The starting design is an antibody Fv that sits against a helical patch and neighboring loops of the TrpR-like protein YerC/YecD from the Terrabacteria group. All structures and binding effects described here are computed, and only experiments could confirm them.

Target sequence: MEVGSKLRDPLIDRLFEDILLLESKEECYRFFADLCTVGEIKALAQRLEVARMLYDNKTYAAIGERTGASTATISRVKRFLEYGAGGYSLILTREQTRKKKTTDAVEGKRTREENAGGD

Starting design: VH: QVQLVQSGGGVVQPRRSLRLSCAASGFTIEGYAMHWVRQAPGKGLEWVAVINAYAGLTYYADSVKGRFTVSRDNSKNTLYLQMNSLRAEDTSVYYCARVYLEDDEDDDVPTYMDTWGQGTLVTVSS VL: QPVLTQPPSASGSPGQRVTISCSGSSSNIGNGLVNWYQQLPGTAPKLLIYSDNKRASGVPDRFSGSKSGTSASLAISGLQSEDEAVYYCAADDSSGLGYYVFGGGTKLTVL

Predicted starting complex, target first:
Amino acid sequence: MEVGSKLRDPLIDRLFEDILLLESKEECYRFFADLCTVGEIKALAQRLEVARMLYDNKTYAAIGERTGASTATISRVKRFLEYGAGGYSLILTREQTRKKKTTDAVEGKRTREENAGGD
Amino acid sequence: QVQLVQSGGGVVQPRRSLRLSCAASGFTIEGYAMHWVRQAPGKGLEWVAVINAYAGLTYYADSVKGRFTVSRDNSKNTLYLQMNSLRAEDTSVYYCARVYLEDDEDDDVPTYMDTWGQGTLVTVSS
Amino acid sequence: QPVLTQPPSASGSPGQRVTISCSGSSSNIGNGLVNWYQQLPGTAPKLLIYSDNKRASGVPDRFSGSKSGTSASLAISGLQSEDEAVYYCAADDSSGLGYYVFGGGTKLTVL
């Protein structure tokens, strides 16, 4: 059975369809603040930062210091990054593409004071 | 039935190239991480490379980095190992293996090579 | 040199119990899960034990695994002639993304 097949469910399908309706970081804050506890959001954010740091070849010690994650958490995230459904890889490669676009746009700098606070 | 059938081995001279194939049946290769593992004659197992599911990120043992390339062709359901700049110490039986990740609700996430190909011999000899 | 250390050989008589050790470090066994692979003569390896102590499908309960700290052990009770094989421990290694390590293998002889 392929990775991720256990998640197939009409309610989960609808959740993902509705997540795709979000168009900004500000809308994500509003939706997930209603949907999740603060603890749930922090746990998701921690696991993603662990994955990012592993992708950047950081040590377990550095990851633990930055994120507060236990070695058990770091090892679990590493296993999914290496052997999972490719979801971490998908997002992290898209982040690199977006980061390159932001770097290329820096010469033509635009400052949006009222929008930058959301970043 | 889940199977991995390998081909493409043989005798080659040093500094030449060879491509190994690992054809999957009974599952969709894109959805699984895949390892290459080799075994020199009379020696133990040595990890060579891995390609992850879907995104296809690759990682290599230091001994082969820069010389070997893992890839897959999802339309043929086949994994490849391109071996360039071959050396005598690359002489081995090469295995492909599927990684199974058991996603459960516990912290313990089992991962293991649940299915192996039959192996193919590569001999690098003058 | 294999990253995980195993004795190169082990032996026992039919019906006896034998253990095979595997010594690693905090970068592999200490941080992760240990798998054991059996390689019968002339064949590809196959999974025997996963996640330190869980048996693969079809593996008899006379095979068992354990882990303590940075060391792991495979035990075979009720030894049978068909158990004659090479046994490898294996684990992920935290020194690099994607890295995987094997022990040197233990050749088990049934007397």

Antibody residues carry H: or L: for the heavy or light chain and are numbered sequentially along each; target residues have no prefix. At the center of the interface, Y83 is surrounded by H:A33, H:H35, H:V99, H:L101, H:T111 and L:D92. The heavy chain also reaches E2, F80 and S89, and the light chain reaches Y60 and E82. This Fv is the first working design.

Design 1 makes the replacements H:A53L + L:L97V. H:A53 only grazes G84 and G86, while L:L97 rests against L81 and E82. Predicted binding is much weaker. The complex cannot be modelled reliably, so it is unclear which replacement is responsible.

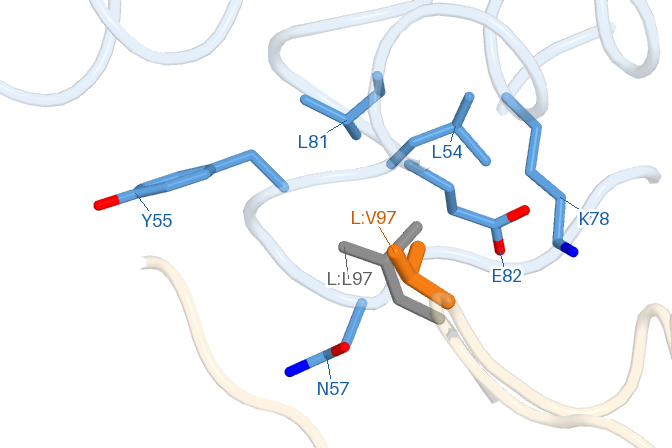
L:L97V near Y55, L81 and E82, with the old side chain in gray, the new one in orange and target residues in blue. Dashes in these pictures mark polar contacts in a single prediction; only those that persist from model to model count as bonds in the text.

Design 2 tries L:D92L + L:G98T. The aspartate hydrogen-bonds to Y83 and lies near the like-charged E82, to which the glycine backbone bonds. The pair is expected to reduce affinity greatly. No dependable pose emerges, though leucine cannot supply the aspartate's hydrogen bond and threonine may distort the loop.

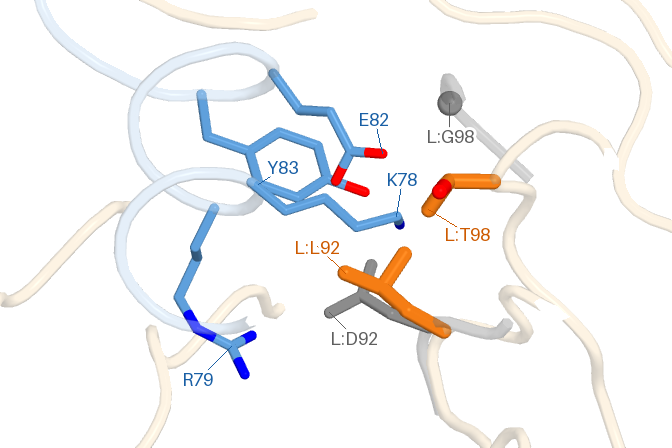
L:D92L + L:G98T, overlaid on the earlier pose beside K78, R79, E82 and Y83.

Design 3 combines H:L57H + H:V99F + L:N31A. H:L57 touches Y55 and S89, H:V99 touches Y83, and L:N31 meets Y60 while its backbone bonds to S75. The set is predicted to impair binding, and the pose is too uncertain to show why.

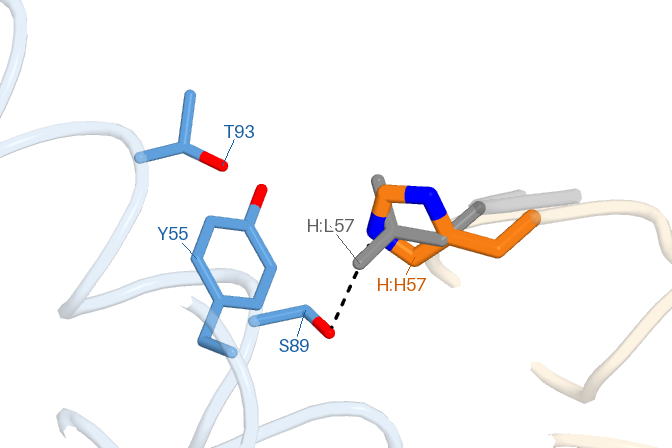
H:L57H beside Y55, S89 and T93.

Design 4, H:L101V + L:G98Q, alters a leucine lying against F80 and Y83 and the glycine bonded to E82. It is predicted to be very harmful, again without a trustworthy pose. Both replacements of L:G98 accompany large losses, suggesting that the loop needs glycine, but neither is tested alone.

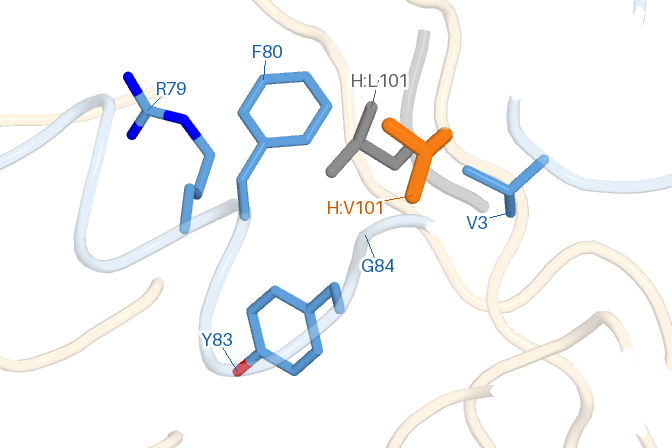
H:L101V among V3, R79, F80 and Y83.

Design 5 introduces H:A33S + L:D92E at two positions that touch Y83. Predicted binding is weaker. The serine bonds to the backbone of E82, and the glutamate forms a salt bridge with R79. However, the like charge near E82 remains, the hydrogen bonds from L:D92 to Y83 and H:N52 to S89 disappear, and H:L57 leaves Y55. These losses may outweigh the new polar contacts.

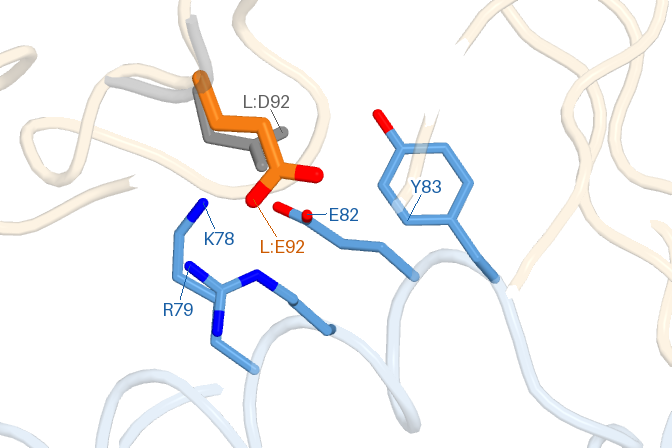
L:D92E beside R79, E82 and Y83.

Design 6, still built on the starting Fv, is H:N52W + H:T111V. The asparagine hydrogen-bonds to S89, and the threonine lies against R79 and Y83. The pair is expected to enhance affinity, and this becomes the working design. The tryptophan covers L81 and E82, while the valine keeps the threonine's partners. Contacts form with M1, although H:H35 leaves Y83, H:L57 leaves S89 and L:L97 leaves E82. More nonpolar surface against the helix plausibly explains the gain, to which either replacement could contribute.

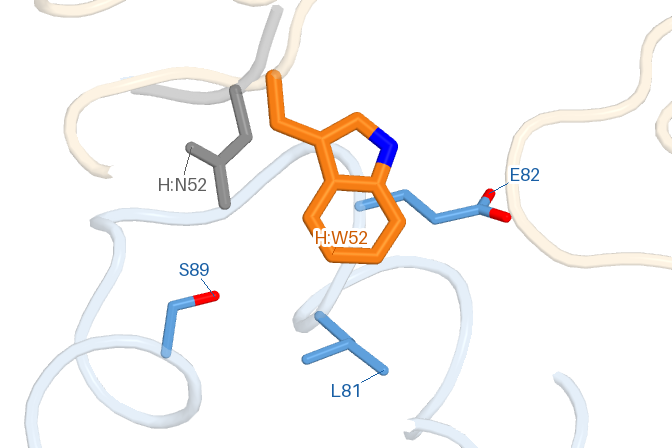
H:N52W with L81, E82 and S89.

Design 7 makes H:D108S + L:L97F. H:D108 has no steady partner, whereas L:L97 now nestles among L54, Y55, K78 and L81. The change is predicted to be harmful. The serine also finds no partner, and the phenylalanine trades Y55 and L81 for N57. Despite new contacts elsewhere, L:N31 loses its bond to S75 and L:L33 leaves R79. Together with design 1, this suggests that leucine fits better than a smaller or larger side chain.

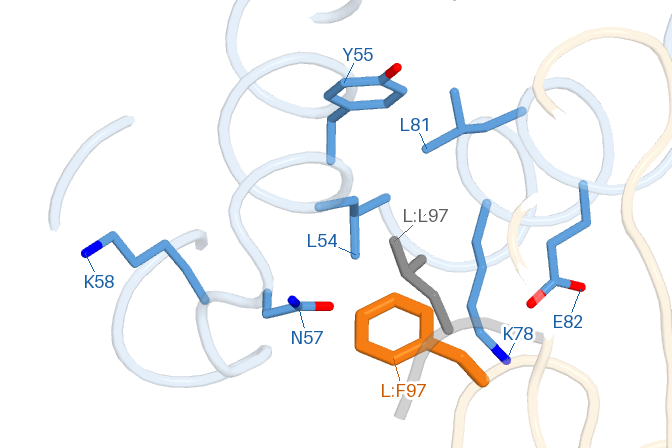
L:L97F among L54, Y55, N57, K78 and L81.

Design 8 tries H:G31T + H:A53P. The glycine shares a backbone hydrogen bond with M1, and the alanine brushes M1 and G84. Predicted binding is stronger, so both replacements join the working design. The threonine keeps the bond and adds contact with E2, while the proline lightly touches E82, Y83, G84 and G86. The added packing, a stiffer loop, or both could account for the benefit.

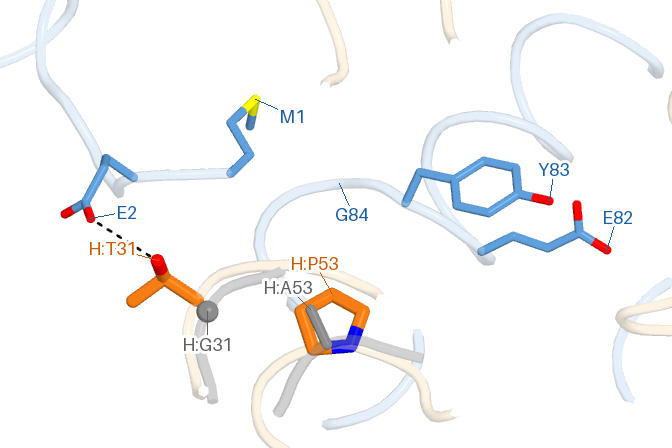
H:G31T + H:A53P near M1, E2, Y83 and G84.

Design 9 is H:D104E + H:D107N + L:Y100W. H:D104 forms a salt bridge with K6, H:D107 skims R76 and R79, and L:Y100 just reaches Y83. These conservative replacements are expected to reduce affinity. The tryptophan bonds to Y83, but L:D92 stops doing so, and L:L97 leaves Y55. The asparagine still skims R76, while the glutamate only grazes K6, making the lost salt bridge one likely cost.

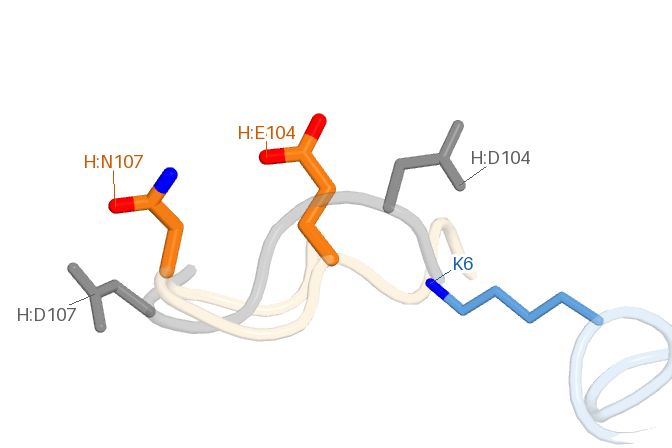
H:D104E + H:D107N, shown with K6.

Design 10 introduces H:W52R + H:D103Y. The tryptophan covers L81 and E82, and the aspartate has marginal contact with M1 and K6. The pair is predicted to impair binding. Although the tyrosine settles against L7 and F80, the arginine retains only E82, and L:L97 loses L54 and Y55. A flexible, charged side chain probably substitutes poorly for the broad ring over L81.

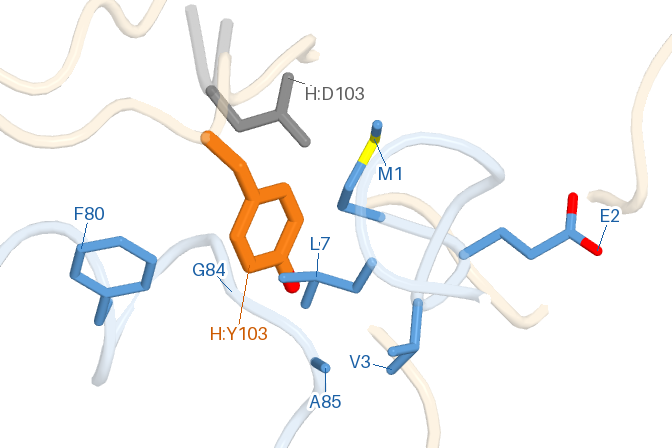
H:D103Y near M1, L7 and F80.

Design 11 makes L:L33Q + L:D92N. The leucine touches R79, and the aspartate bonds to Y83 close to E82. The pair is predicted to be harmless but offers no clear gain, so it is not kept. The glutamine maintains contact with R79, and the asparagine bonds to both E82 and Y83. Removing the charge repulsion looks favorable, and the contacts do not explain the lack of benefit.

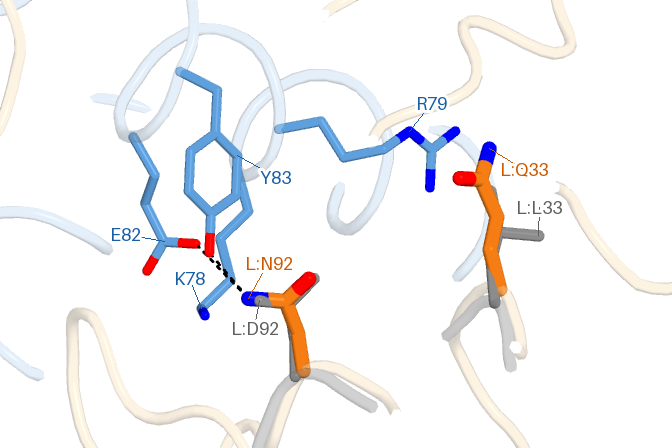
L:L33Q + L:D92N beside R79, E82 and Y83.

Design 12 repeats that pair with a further replacement, giving L:G32M + L:L33Q + L:D92N. The glycine has no lasting target contact. This combination is predicted to improve binding and becomes the working design. The methionine lies against Y60 and K78, the glutamine and asparagine hold R79 and Y83 respectively, and H:P53 settles onto Y83. Comparison with design 11 credits the methionine, at least in this background. It probably fills unused space beside the tyrosine ring and the hydrocarbon stem of the lysine.

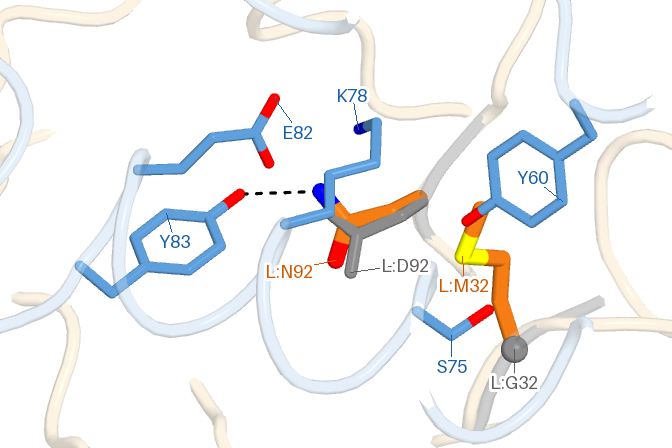
L:G32M + L:D92N with Y60, K78, E82 and Y83.

Design 13 tries H:V111F + L:M32E. The valine touches R79 and Y83, and the methionine touches Y60 and K78. Predicted binding is weaker. The phenylalanine keeps the same partners, the glutamate hydrogen-bonds to Y60 and S75, and other light-chain bonds appear, but H:P53 leaves Y83. The new bonds may not repay the lost methionine packing, or the larger ring may crowd Y83.

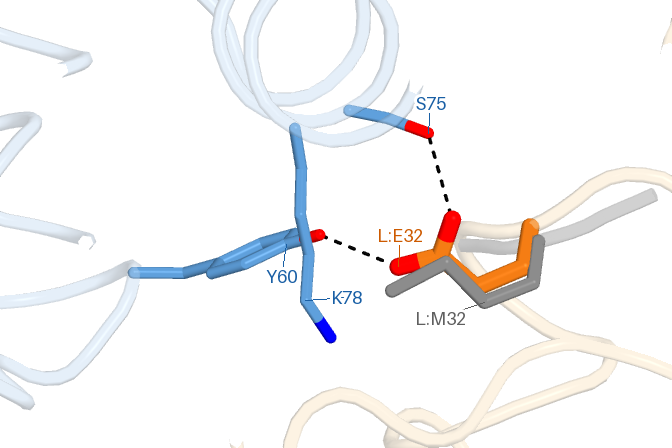
L:M32E beside Y60, S75 and K78.

Design 14 combines H:P53S + H:Y59N + L:N92D. The proline rests on Y83, the tyrosine brushes Y55, and L:N92 bonds to Y83. The set is expected to reduce affinity. The serine bonds to the backbone of G84 instead of packing against Y83, H:N59 has no steady partner, and L:N31 leaves Y60. The restored aspartate keeps the bond to Y83 but returns a negative charge beside E82. Lost packing and renewed repulsion may both contribute.

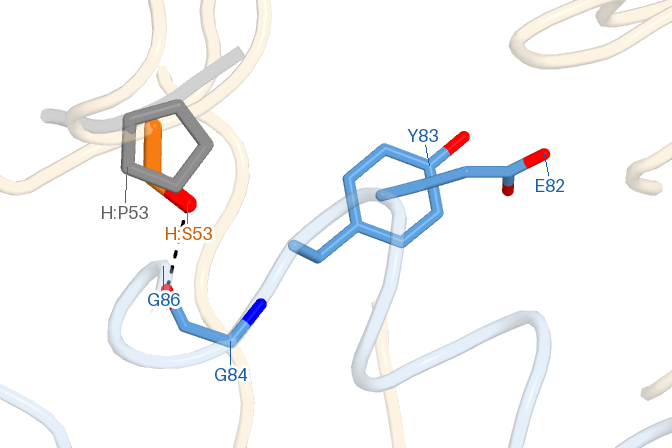
H:P53S near E82, Y83, G84 and G86.

The best design overall is design 12, carrying H:G31T + H:N52W + H:A53P + H:T111V + L:G32M + L:L33Q + L:D92N. Its predicted binding is much stronger than that of the starting Fv, and its interface is modelled with moderate confidence.

Final sequence: VH: QVQLVQSGGGVVQPRRSLRLSCAASGFTIETYAMHWVRQAPGKGLEWVAVIWPYAGLTYYADSVKGRFTVSRDNSKNTLYLQMNSLRAEDTSVYYCARVYLEDDEDDDVPVYMDTWGQGTLVTVSS VL: QPVLTQPPSASGSPGQRVTISCSGSSSNIGNMQVNWYQQLPGTAPKLLIYSDNKRASGVPDRFSGSKSGTSASLAISGLQSEDEAVYYCAANDSSGLGYYVFGGGTKLTVL

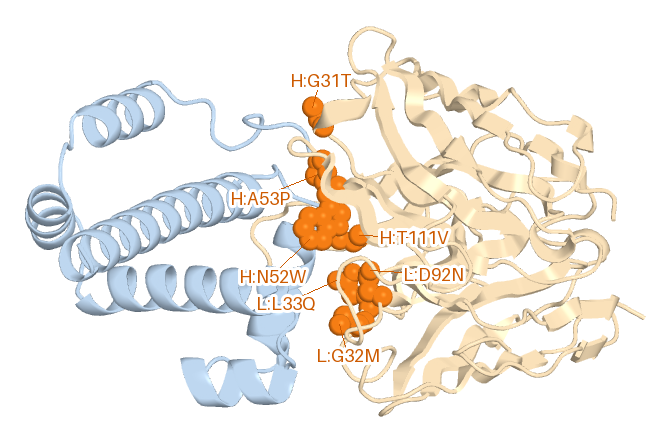
The whole final complex, with the target in pale blue, the antibody in pale orange and side chains that differ from the start as orange spheres.

For this target, the predictions favor close nonpolar packing along the helix from R79 to Y83. Small or medium side chains at H:A33, H:P53, H:V99, H:L101 and H:V111 enclose Y83, H:V109 meets F80, and the broad ring of H:W52 covers L81 and E82. On the flank, L:L97 fits against L54 and Y55, and the flexible L:M32 spans Y60 and K78. Only the methionine's benefit is isolated; the other preferences are inferred from grouped replacements.

The predictions also favor keeping a few polar anchors: a hydrogen bond from L:N92 to Y83, the salt bridge from H:D104 to K6, and backbone bonds from H:T31 to M1 and L:G98 to E82. They argue against replacing L:G98, resizing L:L97, shortening H:L101, putting aromatic rings at H:V99 or H:V111, and exchanging the packing of H:W52 or L:M32 for a charge, even when extra hydrogen bonds form.